# Nanobody mutations at the interface with a Nocardiaceae lipocalin-like protein

The target is a lipocalin-like protein from Nocardiaceae.

Target sequence: MSEPSSIIGTWFHSYEEDTDTARVYRPRGFPFPRSRGRPGFEFRQDGTYVEYDGGPDDRGRARVGQWQDLGDGRVRTVLPEADPTPHVRTVLSVDDEVLTLDGP

Starting nanobody (VHH), numbered sequentially along the chain: QLQLQESGPGLVKPSETLSLTCTVSGGSVSTLVHPWGWIRQPPGKGLEWIGHILGSLRPSYNPSLENRVTISVDTSKNQFSLKLSSVTAADTAVYYCARMDGRNKTFDHRGQGTLVTVSS

Folding the sequences together gives this model.
């Protein structure tokens, strides 16, 4: 699997690796422990943001919205149909194998 | 329209530090979408990835160079820089700054390149 070198792509929550202050995400294809579904999200280059809820029936729902690069290590996301309130997250690190965001 | 321009001395003495700056226009060095990177081509050889940086996050470096290389960003000037310490004649090359593709350490835009010669 090609490793991303930007936040562009699809990331799934590796909650097993979370710390008190950081949430860890791994790319599609990462060998997660067996689970029914795994929440995740996608940053697309055109500004589209997708959230995957990882539902228990393996038919996880996707909600589509927008994201914006704020230019200082932060991103803003909005899911207009689900929750129109924008949310801001700080990117702590990202490399070919892992994306780390600040906590909720 | 995105443009990248290298600047810095073209001649560096052995054991000293090679220092280059890339000025970016038509894009932001602080973006999280595309890494900004340095590549070089020694005479008669292929392109060698030196390293890249995404926004102001920790840089990624070619393991063969990592103990000698520093890449940094100056957001106020929209520039990113390369420092390569303890140079030898093997570091003589054409150096390019580039906007890296976020997939396979390739690039989609680069500067014109600048020759840096390491010589007494």
């Amino acid at each position: 699997m090609s490793e991303p070198s930007s936040i562009i792509g699809t990331w799934f929550h590796s909650y097993e690796e979370d710390t008190d202050t950081a949430r860890v995400y791994r790319p599609r294809g990462f060998p997660f422990p067996r689970s029914r579904g795994r929440p995740g999200f996608e940053f697309r280059q055109d500004g589209t943001y997708v959230e995957y809820d990882g539902g228990p029936d393996d038919r996880g729902r996707a909600r589509v919205g927008q994201w914006q690069d704020l230019g200082d290590g932060r991103v803003r996301t909005v899911l207009p149909e689900a929750d129109p309130t924008p949310h801001v997250r700080t990117v702590l690190s990202v490399d070919d194998e892992v994306l780390t965001l600040d906590g909720p | 329209q995105l443009q990248l321009q290298e600047s810095g001395p073209g001649l560096v003495k052995p054991s000293e530090t090679l220092s280059l700056t890339c000025t970016v226009s038509g894009g932001s060095v602080s973006t999280l979408v595309h890494p900004w990177g340095w590549i070089r081509q020694p005479p008669g050889k292929g392109l060698e990835w030196i390293g890249h940086i995404l926004g102001s996050l920790r840089p990624s470096y070619n393991p063969s160079l990592e103990n000698r290389v520093t890449i940094s960003v100056d957001t106020s000037k929209n520039q990113f820089s390369l420092k390569l310490s303890s140079v030898t004649a093997a570091d003589t090359a054409v150096y390019y700054c580039a906007r890296m593709d976020g997939r396979n350490k390739t690039f989609d835009h680069r500067g014109q390149g600048t020759l840096v010669t390491v010589s007494s």

All structures and binding changes here come from a computer model's assessment of each mutant, not from measurement.

## CDR1 and the neighbouring loops

Ser30Asn changes a CDR1 serine that only grazes the target's Asp69 and Gly71. If this mutation is made, binding is predicted to be better. Asn30 rests against target Gly71 and hydrogen-bonds to both the backbone and side chain of Asp72, probably because the longer amide reaches a loop that serine falls short of. This mutant becomes the parent.

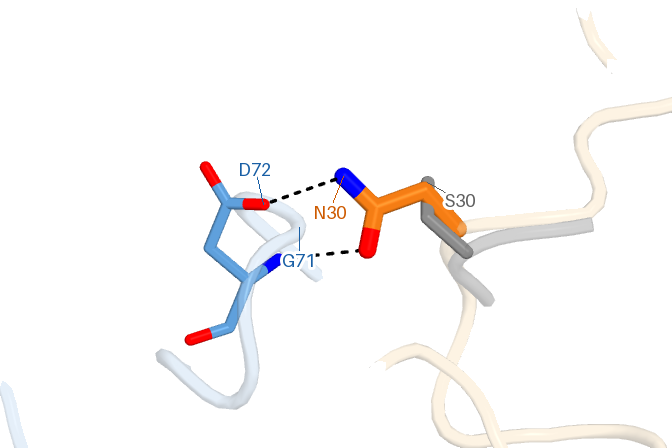
Ser30Asn beside target Gly71 and Asp72, with the old side chain in gray, the new one in orange and the target's residues in blue. Each close-up shows one of several predicted models, with close polar atoms joined by dashes; the description keeps to bonds found in a majority of the models.

Leu32Tyr + Ser56His + Lys105Arg alters all three CDRs. Leu32 lies against the target's Ile7, Gly73 and Val91, and its backbone bonds to Ile7 and Asp69. Ser56 skims target Asp72 and Gly73, while Lys105 meets target Glu3. Due to these mutations, the modelled interaction is severely undermined, and the parent stays. No reliable complex emerges, though tyrosine may be too bulky for the leucine's niche.

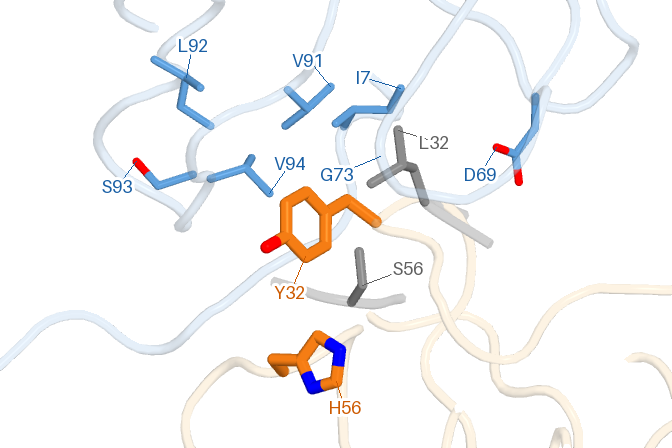
Leu32Tyr and Ser56His, with target residues including Ile7, Asp69, Gly73 and Val91.

Asn104Leu replaces a CDR3 residue in marginal contact with target Glu3. The predicted interaction between the target and this mutant is essentially unaffected, and it is not kept. Leu104 finds no lasting partner, suggesting that the position contributes little.

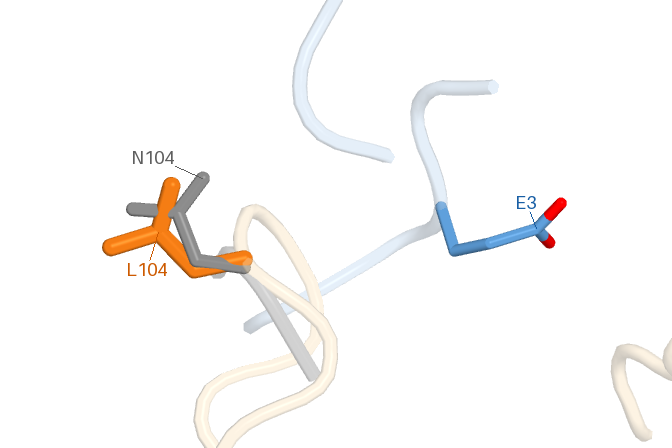
Asn104Leu near target Glu3.

## Around the target's N-terminal segment

Pro35Ser + Ser60Lys + Met100Leu changes one residue in each CDR. Pro35 brushes target Pro4, and the other two have no consistent contact. In the model, the combination helps binding, and it becomes the parent. Ser35 hydrogen-bonds to the backbone of target Ser5, Lys60 forms a salt bridge with target Asp95, and Leu100 leans on target Pro4. The binder's Leu54 and Arg103 also gain contacts, with target Ser5 and Ile8 respectively. Each new side chain suits its partner, so none can take sole credit.

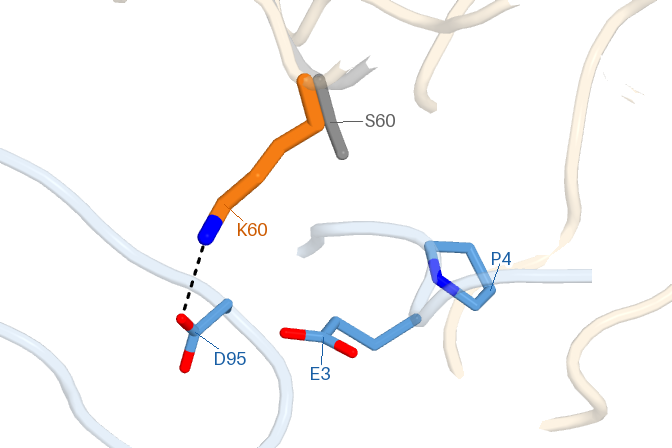
Ser60Lys, shown with target Glu3, Pro4 and Asp95.

Asn104Leu is tried on the new parent, where Asn104 makes no stable contact. With this mutation, binding is expected to be comparable, and the parent is retained. The leucine also stays clear of the target.

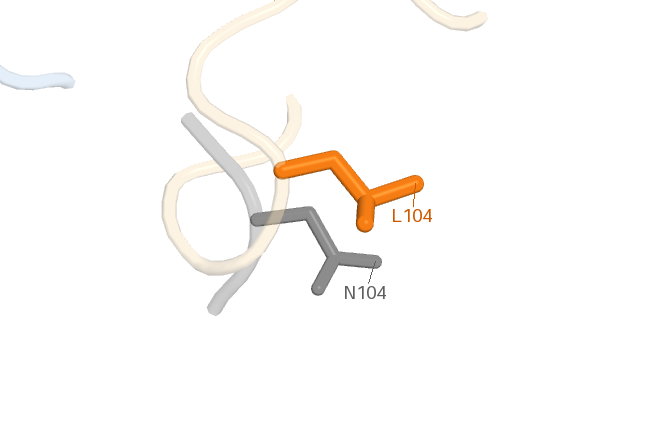
Asn104Leu, with no target residue near enough to be drawn.

His52Met replaces a CDR2 histidine that hydrogen-bonds to the backbone of target Glu3 and sits against Pro4. Due to this mutation, the predicted interaction is weakened, so His52 stays. Methionine still touches both target residues but lacks the hydrogen bond, which may explain the loss.

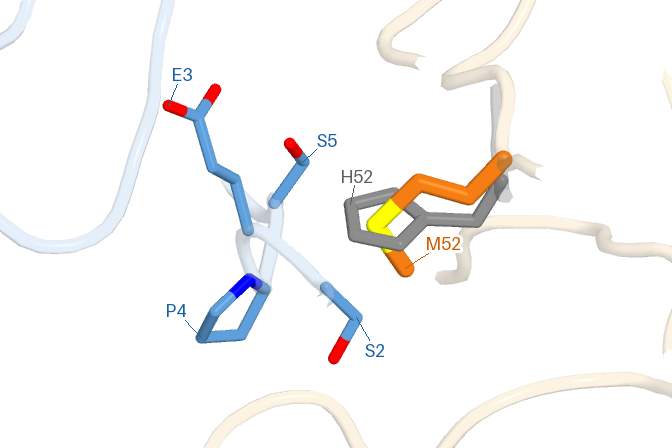
His52Met beside target Ser2, Glu3, Pro4 and Ser5.

## The target's Gly71–Asp72 loop and Gln45

Asn30Ser + Ser35Asn + Thr106Tyr changes the amide bonded to target Asp72, the serine bonded to target Ser5, and a CDR3 threonine without a partner. The modelled interaction with this mutant suffers, and it is dropped. Ser30 bonds to the backbone of target Gly71 instead, Asn35 keeps the Ser5 bond, and Tyr106 stays unengaged. The binder's Trp49, Leu54 and Arg103 lose contact with target Ser2, Ser5 and Ile8 respectively. Losing the Asp72 bonds is one plausible cause among several.

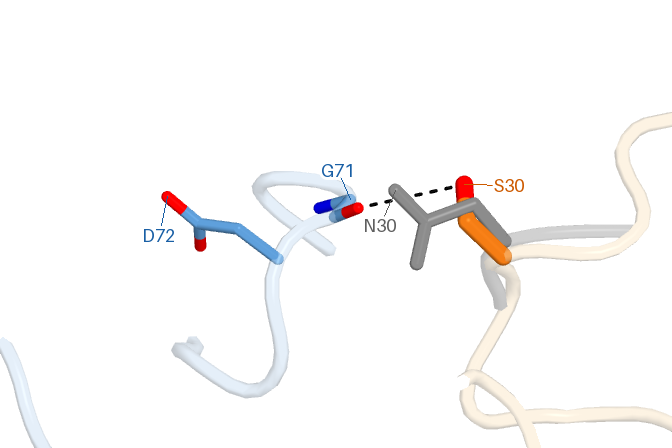
Asn30Ser beside target Gly71 and Asp72.

His34Tyr changes a CDR1 residue that lightly touches target Ser5 and Gln45. In the prediction it neither helps nor hurts binding, and the parent keeps histidine. Tyr34 hydrogen-bonds to Gln45, but that bond may do little more than replace one to water.

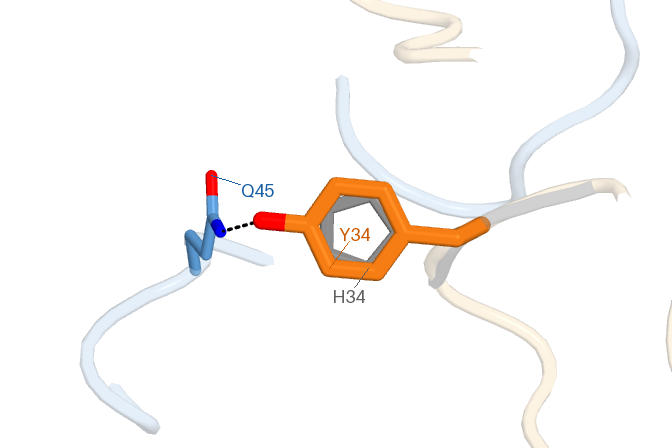
His34Tyr beside target Gln45.

Arg103Leu removes a CDR3 arginine that lies along target Ile8 and hydrogen-bonds to Gln45. If it is made, computed binding is about the same, and the parent stands. Leu103 only brushes Gln45, while the binder's Lys60 settles against target Asp95. The arginine's contacts therefore appear dispensable.

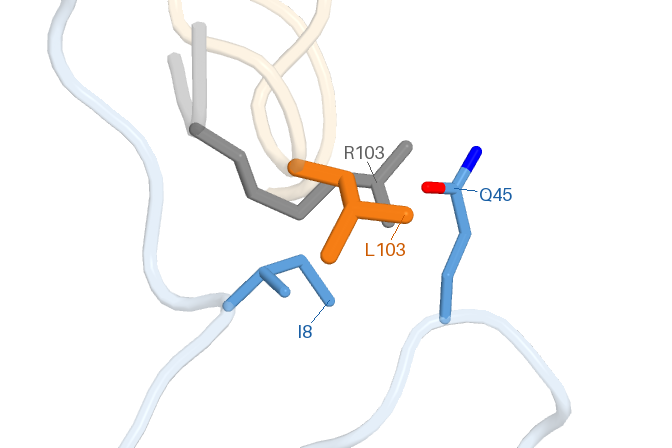
Arg103Leu with target Ile8 and Gln45.

Asn30Ser + His34Tyr + Ser35Pro changes the CDR1 residues bonded to target Asp72 and Ser5, plus the histidine near target Gln45. Due to this set, the predicted interaction is undermined, and it is not adopted. Ser30 bonds to target Gly71 and Tyr34 to Gln45. Pro35 touches target Pro4 and Ser5 without a hydrogen bond, and Leu32 adds contact with target Asp69. Since His34Tyr alone is neutral, the bonds lost at positions 30 and 35 are the likelier cause.

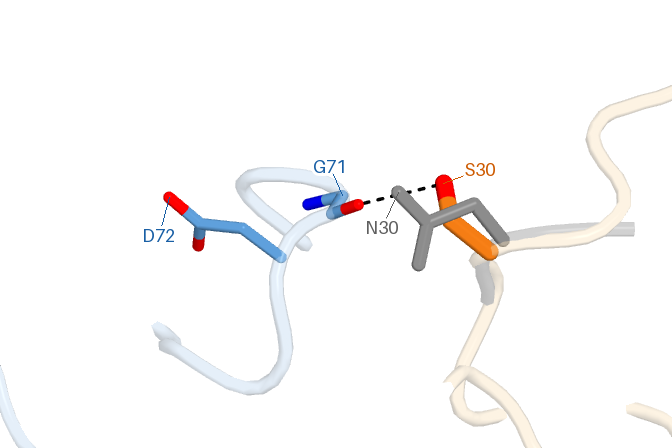
Asn30Ser with Gly71 and Asp72 of the target loop.

Asn30Leu + Val33Gln + Lys105Ile again changes the partner of target Asp72, along with a lysine now resting on target Pro4. Val33 nestles among the target's Ile8, Gln45 and Trp67, with its backbone bonded to Ser6. The modelled interaction with this mutant suffers greatly, and the parent is unchanged. The binder cannot be placed with confidence, so contacts offer no explanation. A larger, polar residue in the valine's mostly hydrophobic site is a reasonable suspect, as is loss of the Asn30 amide.

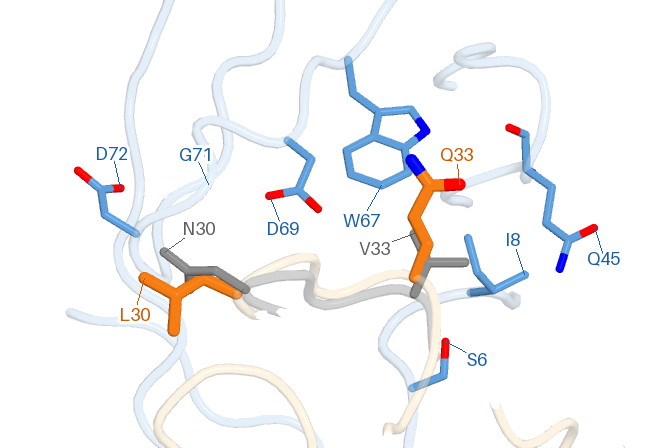
Val33Gln and Asn30Leu, with target residues including Ile8, Gln45, Trp67, Gly71 and Asp72.

Asn30Leu + His52Ser + Arg103Tyr replaces side chains that hydrogen-bond to target Asp72, Glu3 and Gln45 respectively. The combination badly hurts predicted binding and is discarded. Leu30 merely grazes target Asp69, and Ser52 and Tyr103 make no persistent contact. Leu32 gains contact with target Asp69 but loses Val91. Because position 103 tolerates leucine, the losses at 30 and 52 probably matter more, although tyrosine is untested alone.

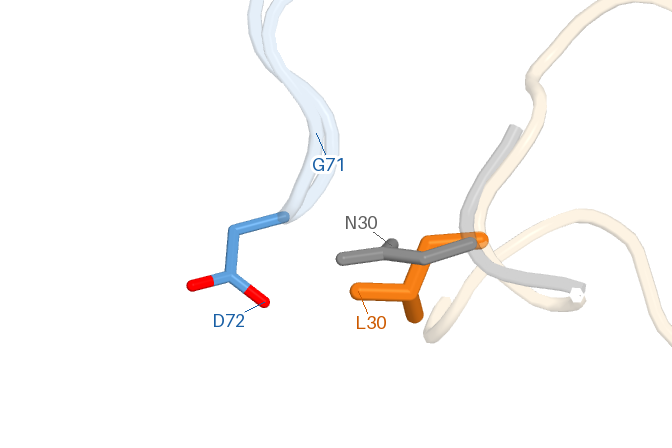
Asn30Leu beside target Gly71 and Asp72.

## CDR3 and the surface around target Ile7 and Ile8

His34Tyr + Asp101Phe + Asn104Leu changes residues with little hold on the target. His34 skims target Ser5 and Gln45, Asp101 skims target Pro4, and Asn104 has no regular partner. If these mutations are made, binding is predicted to be far better, and all three pass into the parent. Phe101 lies against target Ser6, Ile8 and Gln45, Tyr34 bonds to Gln45, and Leu104 remains free. Meanwhile Val33 gives up target Gln45, and Arg103 gives up target Ile8. The other two mutations are each neutral alone, so the gain most likely comes from the phenyl ring covering nonpolar surface at Ile8.

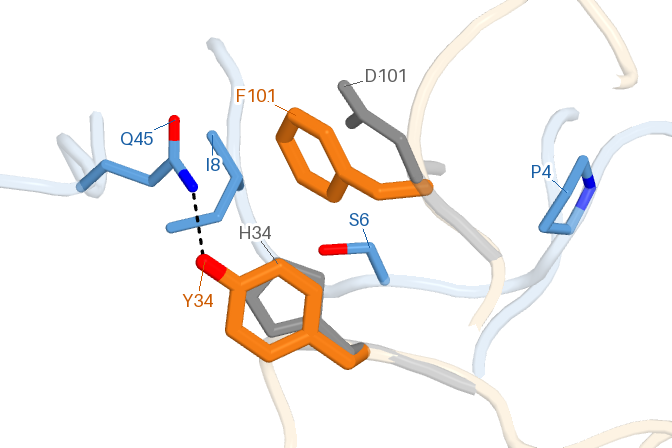
Asp101Phe and His34Tyr with target Pro4, Ser6, Ile8 and Gln45.

Phe101Met swaps that ring on target Ser6, Ile8 and Gln45 for a flexible chain. Due to this mutation, the computed interaction is weakened, and Phe101 stays. Met101 only brushes target Pro4, although Val33 regains target Gln45. Hydrophobicity alone seems insufficient here, and the ring's broad, rigid shape probably matters.

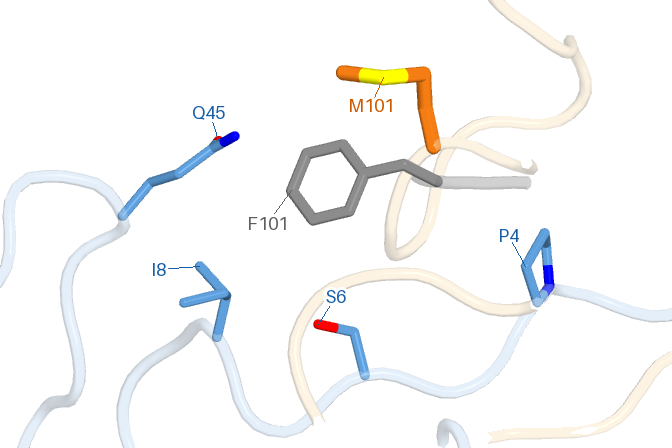
Phe101Met with target Pro4, Ser6, Ile8 and Gln45.

Lys105Tyr changes a CDR3 lysine that touches target Met1 in this parent. The predicted interaction with the mutant is largely unaffected, and lysine is retained. Tyr105 also contacts Met1, suggesting that this position needs no charge.

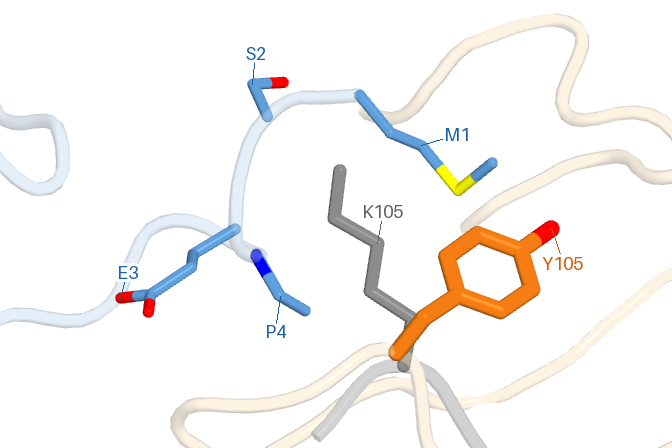
Lys105Tyr beside target Met1, Ser2, Glu3 and Pro4.

Leu32Phe + Lys60Tyr + Lys105Leu replaces the leucine among target Ile7, Gly73 and Val91, the lysine paired with target Asp95, and the lysine on target Met1. Together they sharply hurt modelled binding, so the parent stands. No dependable binding arrangement is found. Crowding at position 32 would fit the earlier Leu32Tyr mutant, but removal of the salt bridge could also contribute.

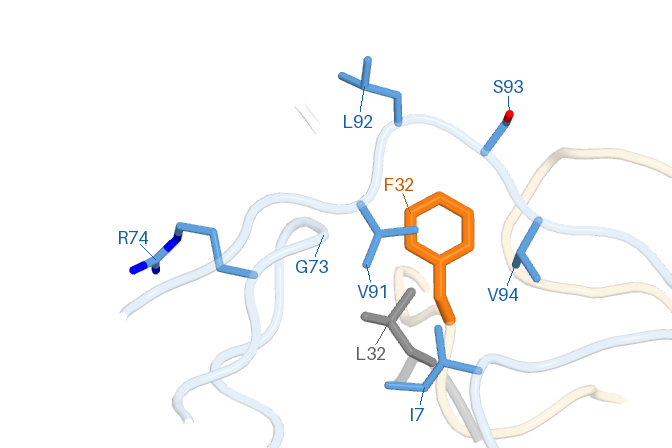
Leu32Phe, with target residues including Ile7, Gly73 and Val91.

Val33Ala + Leu57Asp + Phe101Met changes the valine on target Ile8 and Trp67, a CDR2 leucine on target Ser93, and the ring over target Ile8. With these mutations, binding is expected to be far poorer, and none is kept. The model gives no trustworthy complex to inspect. The loss exceeds that from Phe101Met alone, so shrinking Val33, charging position 57, or both probably add to it.

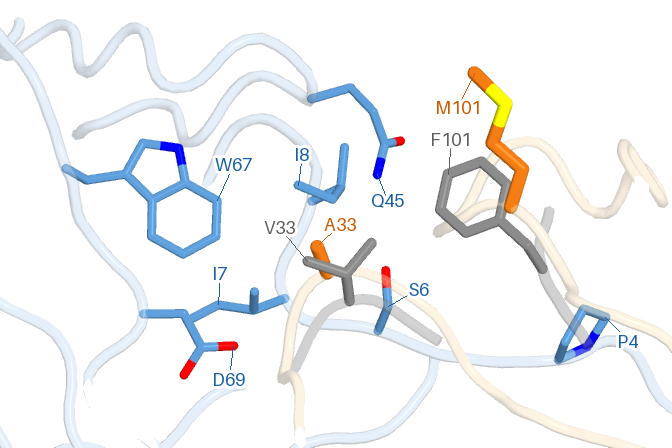
Val33Ala and Phe101Met, with target residues including Ser6, Ile8, Gln45 and Trp67.

## The interface as a whole

The best design carries Ser30Asn + His34Tyr + Pro35Ser + Ser60Lys + Met100Leu + Asp101Phe + Asn104Leu. Its predicted binding is far better than the starting nanobody's, and its interface is modelled with confidence.

Final sequence: QLQLQESGPGLVKPSETLSLTCTVSGGSVNTLVYSWGWIRQPPGKGLEWIGHILGSLRPKYNPSLENRVTISVDTSKNQFSLKLSSVTAADTAVYYCARLFGRLKTFDHRGQGTLVTVSS

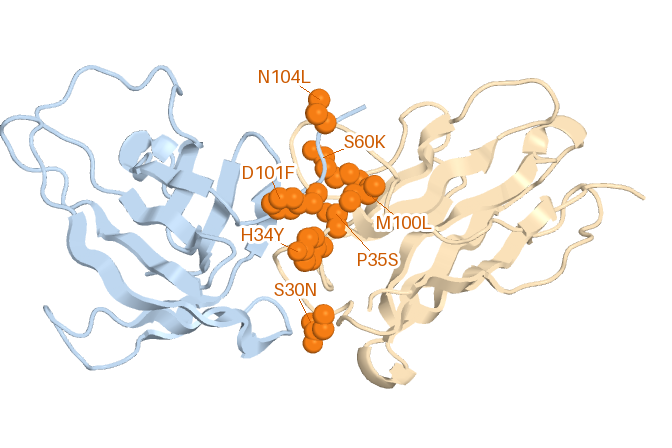
The final complex, with the target in pale blue, the binder in pale orange and side chains that differ from the start as orange spheres.

The predictions favor a hydrophobic centre on the binder: Leu32 against target Ile7 and Val91, Val33 against target Ile8 and Trp67, and an aromatic ring at 101 over Ile8. Beside it they favor an amide at 30 that reaches target Asp72. Histidine is preferred at 52, although the final model shows it only touching target Pro4, without its earlier hydrogen bond. A small hydrogen-bonding residue at 35, a positive charge at 60 facing target Asp95, and leucine at 100 are supported as a group. Binder positions 34, 103, 104 and 105 tolerate the single mutations tried.

The predictions argue against methionine at 52 or 101 and against giving up Asn30. On the weaker evidence of combined mutations, they also disfavor aromatic residues at 32, a smaller or polar residue at 33, and an acid at 57.